# Binder edits against a Companilactobacillus death-on-curing protein

The target is a death-on-curing protein from Companilactobacillus, possibly a single domain of it. Its site is a largely helical surface with a hydrophobic centre, bordered by charged residues and loops. The starting design is an 89-residue helical minibinder.

Target sequence: MKNMENKLEKLTYDQIVAIHLAINDSEEITFSEKRLQSNVEFLNQFDNLNVYLTHLFCTIICDDIFAKDNIQTAIVAMDFFLRRNGYCLDLANKEEHKTIMDLVKTIQDSRELKKTELNYIQSRLADCVHPYSD

Starting binder: MTKKEVEKLFKKYAKQLIIAIIKTRKKLDLKKINYDELDKYRSKLPEDYIEILEYIADLLVSNKKEDQFIAKIFAKNGLGLTDEEIGFN

Here is the predicted structure of the unmutated complex.
């Protein structure tokens, strides 16, 4: 009986918007509400932590949901999601920081992320995920 | 409130709310905080927005390097917080 122990705490539309608003320095932000809603609904199908994390990262960066600061928004969204589930990122670690930024470039340079590329991104992100301790 | 109205409210008051959360947690300058006015704006924000403010506040007060790295993304770029305003040196 481990179903309740394995349930992911997923991000909501409002949480992603609030994260972006806290990062972005513009007085007004412009983004597609319909596209963000669709992305949140798409993400809700994933119940594995590493799979959800990978798609969260990729969708925010690929889809240009916000006018700017999508990279920072994606990184913070990942960390917030992980902490809700007992983990975190460690971007103060230089090698892990470089790994994540190299993945950003891979995502941005791709017009289409195939399963092989998603599996690679998932594997590299998993190396950057750590247990969170207060 | 509409989603756009919530976004504008958050943008307008997020800095003040985070400062108040931090100072309350550190017990600094408590007499300077207008809790009645801030509670008015806090009560208008959806809980998901409040959760993000508390997440940011947790990062800003942390001594852990990994937390401080994420906190810097918020403090200087989006919210315009100075080290003095949040009690860092």

Every structure and binding effect described here is computed, not measured. Each mutant is compared with the parent sequence, meaning the best design so far, and its edits are dropped unless stated otherwise.

## 1. I22V + D39N

Binder Ile22 (helix 1) and Asp39 (helix 2) have no lasting target contact. The mutant performs like the parent sequence in silico. Neither replacement engages the target, which probably explains the tie.

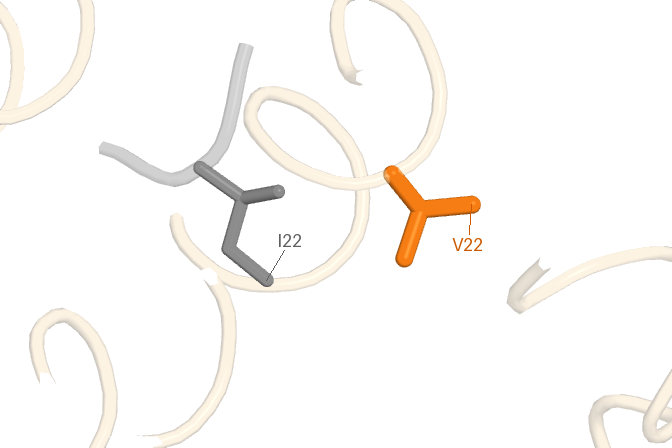
I22V, with the old binder overlaid on the new pose, has no target residue near enough to draw; close-ups show old side chains in gray, new in orange and target residues in blue. Here and below, any dashes link polar atoms that lie close in one sampled model; the text follows the consensus of the predictions, so the two can differ.

## 2. E7W + F10A + G78Y

In binder helix 1, Glu7 lies against target Val17, Leu21 and Phe31, near the like-charged Glu33, while Phe10 touches target Ala18 and Leu21. Binder Gly78 (helix 4) shares a backbone hydrogen bond with target Ile23.

Predicted binding is essentially unchanged. Trp7 adds target Ile29, Ala10 only grazes Leu21, and Tyr78 trades the hydrogen bond for packing on Ile23, Asn24 and Asp25. Gains and losses may cancel.

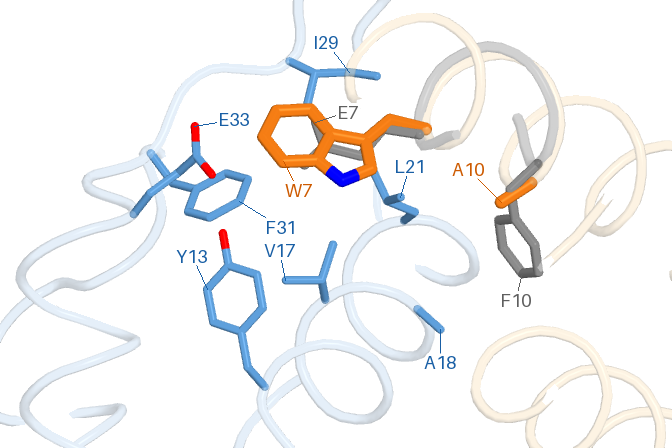
E7W + F10A beside target Val17, Ala18, Leu21, Ile29, Phe31 and Glu33.

## 3. Y55L + I73P

Binder Tyr55 (helix 3) rests on target Val76, Phe80 and Arg83 and hydrogen-bonds to Asp79. Binder Ile73 (helix 4) contacts target Ile23, Gln72 and Val76.

This mutant underperforms by a wide margin in silico, and the pose shifts. Leu55 loses Val76 and the hydrogen bond, while Pro73 holds no steady contact. Proline may distort helix 4, though either edit could contribute.

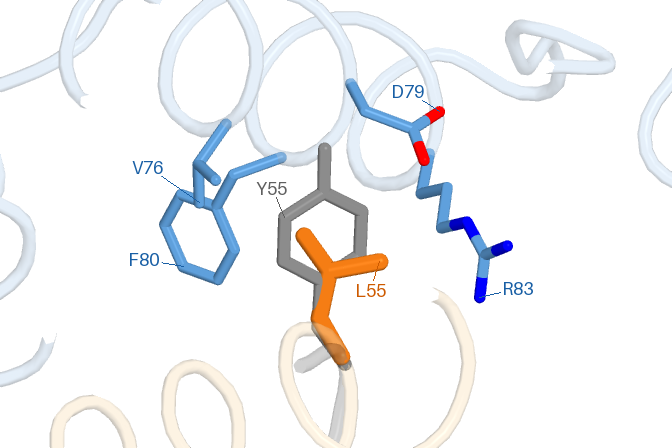
Y55L, with the old binder overlaid on the new pose, near target Val76, Asp79, Phe80 and Arg83.

## 4. E7R + E66R

Both binder glutamates face acids: Glu7 is near target Glu33, and Glu66 (helix 4) touches target Asp90.

The pair is predicted to improve binding and enters the parent sequence. Arg7 keeps the hydrophobic contacts, forms a salt bridge with target Glu33 and hydrogen-bonds to Tyr13. Arg66 lies against target Cys88 and Asp90. Relief of charge repulsion is plausible, but neither edit is tested alone.

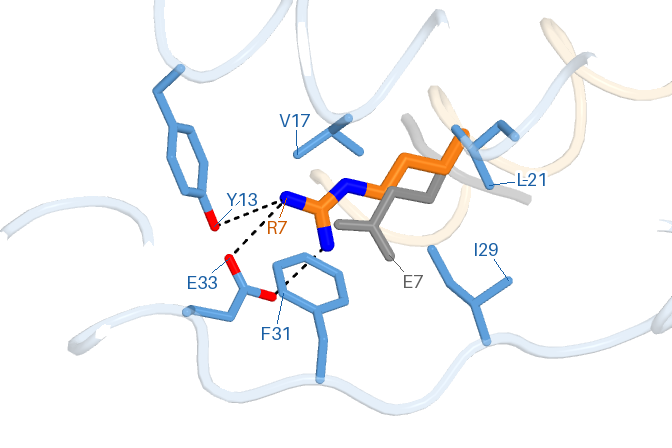
E7R among target Tyr13, Val17, Leu21, Phe31 and Glu33.

## 5. R66F + F69H

In binder helix 4, Arg66 touches target Cys88 and Asp90, and Phe69 covers target Leu91, Ala92 and His97.

The mutant underperforms in silico. Phe66 keeps both neighbours without the positive charge, whereas the more polar His69 disengages. Lost hydrophobic packing is a likely cost, and the charge may also matter.

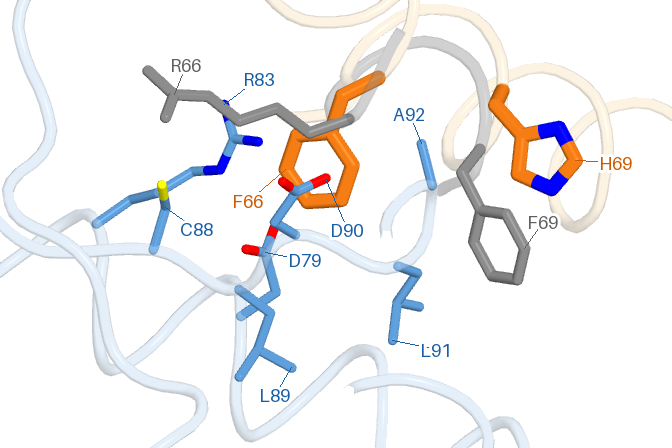
R66F + F69H near target Cys88, Asp90, Leu91 and Ala92.

## 6. E51D + K65R + F69M

Binder Glu51 (helix 3) hydrogen-bonds to target Gln15 and pairs with Arg84. Binder Lys65 (helix 4) grazes target Ala92, and Phe69 covers Leu91, Ala92 and His97.

No clear change in binding is predicted. Asp51 preserves both polar interactions, Arg65 settles against Ala92, and Met69 keeps Leu91 and Ala92. The His97 contact appears dispensable here.

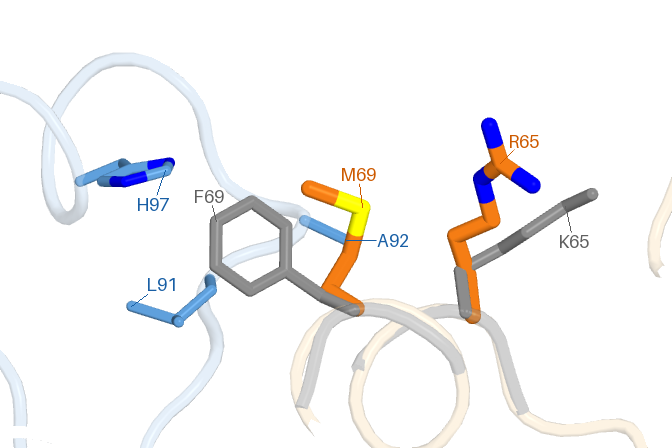
F69M + K65R beside target Leu91, Ala92 and His97.

## 7. R7E + I22V + G78S

Binder Arg7 bonds to target Tyr13 and Glu33, Ile22 has no steady partner, and Gly78 bonds to the target Ile23 backbone.

In silico, the result is a tie. Ser78 loses its contact, and Glu7 restores the repulsion but still lies on target Val17, Leu21 and Phe31, adding Ile29. Packing may matter more than charge at position 7.

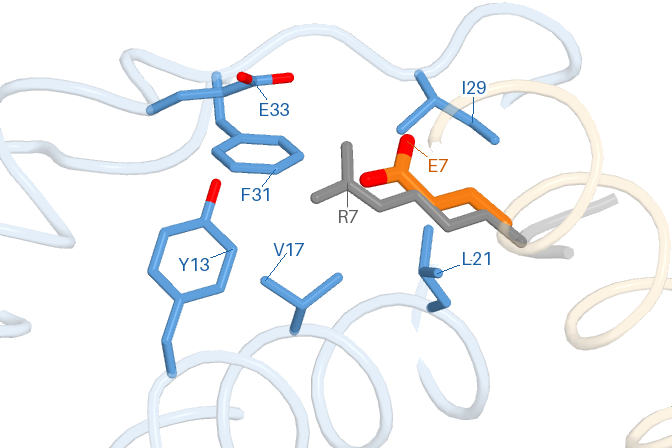
R7E among target Tyr13, Val17, Leu21, Ile29, Phe31 and Glu33.

## 8. R7K + K27S

Binder Arg7 bonds to target Tyr13 and Glu33, while Lys27, in a binder loop, has no stable contact.

The mutant matches the parent sequence in silico. Ser27 stays uninvolved, and Lys7 retains the salt bridge and packing, adding target Ile29. The lost Tyr13 hydrogen bond seems unnecessary.

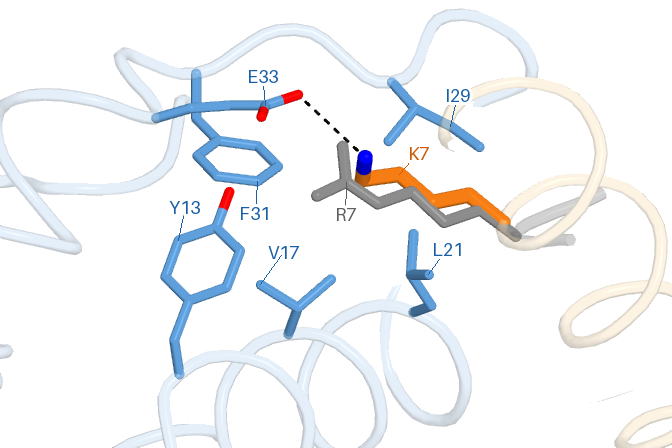
R7K near target Tyr13, Val17, Leu21, Ile29, Phe31 and Glu33.

## 9. N34A + Y35S + I70M

Binder Asn34 and Tyr35 (helix 2) do not engage the target, and Ile70 (helix 4) touches target Asp79.

The mutant outperforms in silico and becomes the parent sequence. Ala34 and Ser35 remain off the interface, while Met70 adds target Ile75 and Val76. Its longer, flexible chain may fit this hydrophobic patch better, though the helix 2 edits could act indirectly.

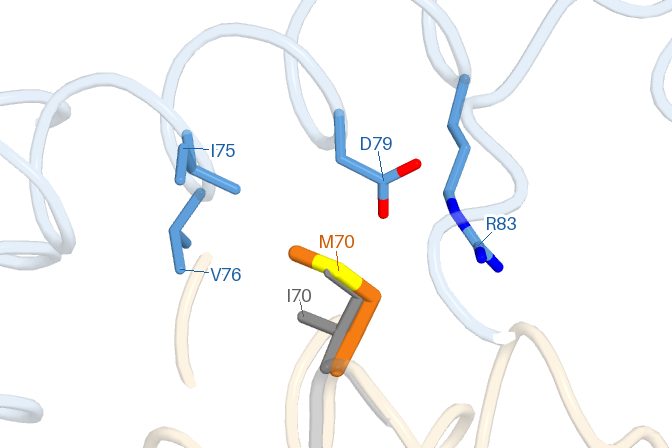
I70M beside target Ile75, Val76, Asp79 and Arg83.

## 10. R7T + Y55W + R66G

Binder Arg7 spans target Tyr13, Val17, Leu21, Phe31 and Glu33. Binder Tyr55 bonds to target Asp79, and Arg66 touches Cys88 and Asp90.

Together these edits are predicted to impair binding. Thr7 retains only Leu21, Trp55 keeps its packing but loses the hydrogen bond, and Gly66 scarcely reaches the target. Shortening two contact residues, one to a helix-weakening glycine, may be responsible.

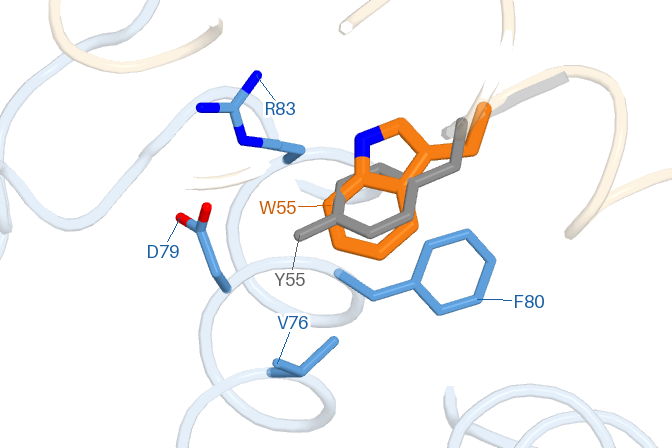
Y55W against target Val76, Asp79, Phe80 and Arg83.

## 11. R7E + Y49F

Binder Arg7 pairs with target Glu33, and Tyr49 (helix 3) rests on target Asp14 and Ala18.

Predicted binding holds steady. Phe49 keeps both contacts, suggesting the hydroxyl adds little. Glu7 keeps target Val17 and Leu21 but loses Phe31 and both polar bonds. This second tolerated reversal argues against crediting Arg7 alone for mutant 4.

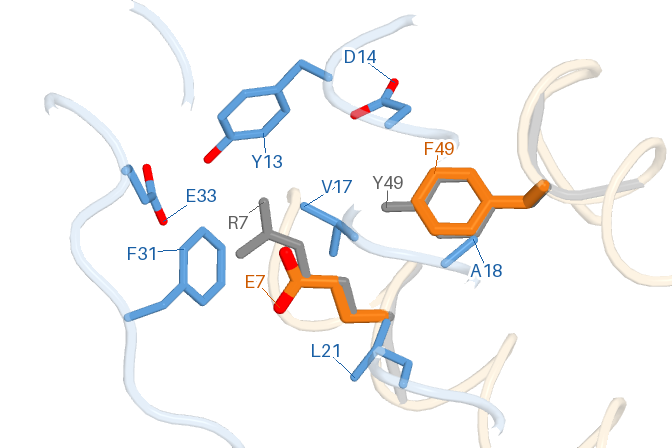
R7E + Y49F near target Asp14, Val17, Ala18, Leu21 and Glu33.

## 12. D67S + M70I

Binder Asp67 (helix 4) forms a salt bridge with target Arg83, and Met70 touches Ile75, Val76 and Asp79.

The mutant neither outperforms nor underperforms in silico. Ser67 hydrogen-bonds to Arg83, and Ile70 retains only Asp79. The contacts do not explain the tie, which leaves Met70's share in mutant 9 uncertain.

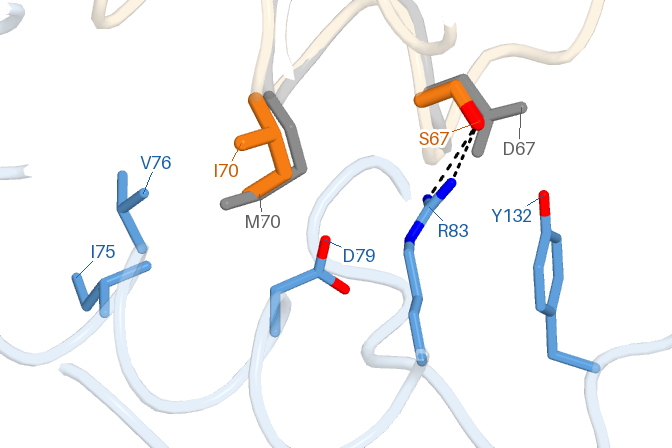
M70I + D67S beside target Ile75, Val76, Asp79 and Arg83.

## 13. I73L + N77Y

Binder Ile73 contacts target Ile23, Gln72 and Val76. Binder Asn77 (helix 4) hydrogen-bonds to target Asp69 and the Ile23 backbone.

The prediction is again level. Leu73 keeps only Val76, while Tyr77 leaves Ile23, keeps the Asp69 bond and lies against Asp69 and Gln72. The new ring may offset the losses.

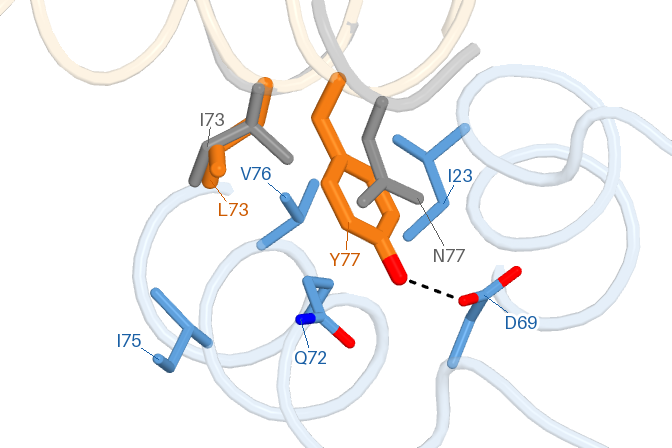
N77Y + I73L near target Ile23, Asp69, Gln72 and Val76.

## 14. Y55F + K64Q + F69Y

Binder Tyr55 bonds to target Asp79, and Phe69 covers Leu91, Ala92 and His97. Binder loop residue Lys64 bonds to the target Ser133 backbone and touches Asp134.

Modelled binding stays about the same. Gln64 largely disengages, both rings keep their packing, and Tyr69 adds a hydrogen bond to His97. Phe55 cannot bond to Asp79, suggesting the ring matters more than the hydroxyl.

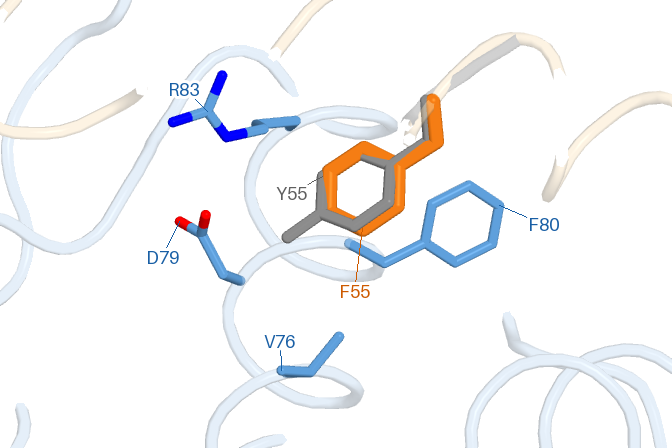
Y55F against target Val76, Asp79, Phe80 and Arg83.

## 15. F69V + I73W

Binder Phe69 covers target Leu91, Ala92 and His97, while Ile73 contacts Ile23, Gln72 and Val76.

Impaired binding is predicted. Val69 loses His97, Trp73 exchanges Ile23 for Ile75 and Leu91, and binder Asn77 loses both hydrogen bonds. Since Met69 also lacked His97 without penalty, tryptophan's bulk or valine's small size and poor helix propensity are likelier causes.

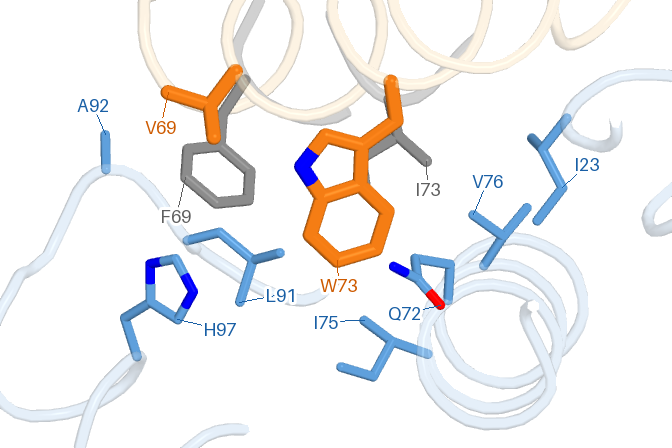
I73W + F69V among target Ile23, Gln72, Ile75, Val76, Leu91 and His97.

## 16. K3Q + K11M + E51T

In binder helix 1, Lys3 grazes target Glu33 and Gln37, and Lys11 bonds to the backbones of target Leu21, Asn24 and Ser26. Binder Glu51 bonds to target Gln15.

The mutant keeps pace in silico. Gln3 remains peripheral, Met11 touches target Leu21 and Glu27, and Thr51 meets Phe80. Packing may compensate for the lost hydrogen bonds.

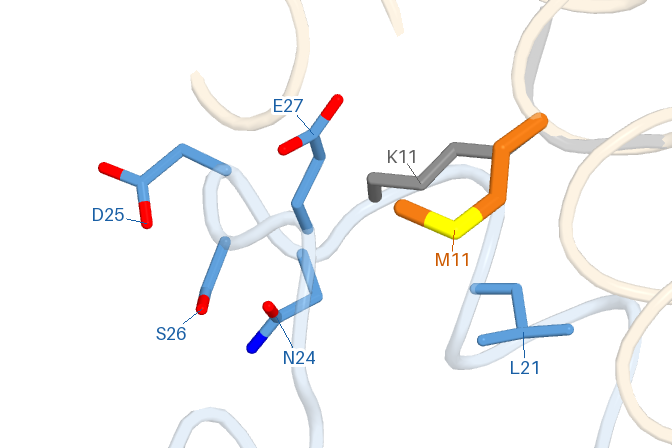
K11M beside target Leu21, Asn24, Ser26 and Glu27.

## The overall best design

Mutant 9, carrying E7R + N34A + Y35S + E66R + I70M, outperforms the start in silico and has a confidently predicted interface.

Final binder: MTKKEVRKLFKKYAKQLIIAIIKTRKKLDLKKIASDELDKYRSKLPEDYIEILEYIADLLVSNKKRDQFMAKIFAKNGLGLTDEEIGFN

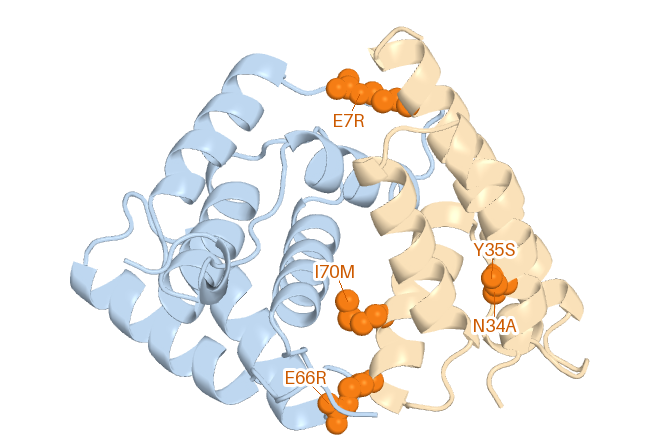
The final complex, with the target in pale blue, the binder in pale orange and side chains that differ from the start as orange spheres.

## What this target wants

The predictions favor hydrophobic coverage of target Ala18, Leu21, Ala22, Ile23, Val76 and Phe80, supplied by binder Phe10, Ile52, Tyr55, Ile73 and Phe74. Ile52 and Phe74 are never varied. Within the combinations tried, binder position 55 suits Tyr or Phe, 73 suits Ile or Leu, and 69 suits Phe, Tyr or Met against target Leu91 and Ala92. Met70 extends the coverage, although Ile is tolerated.

Binder position 7 accepts longer side chains of either charge across target Val17 and Leu21. Arginine at 66, beside target Asp90, and a polar residue at 67, facing Arg83, are reasonable choices, while several individual hydrogen bonds appear replaceable.

The predictions disfavor, above all, Leu55 with Pro73, and also Phe66 with His69, Val69 with Trp73, and Thr7 with Trp55 and Gly66. These edits appear only in combination, so their individual costs remain unknown.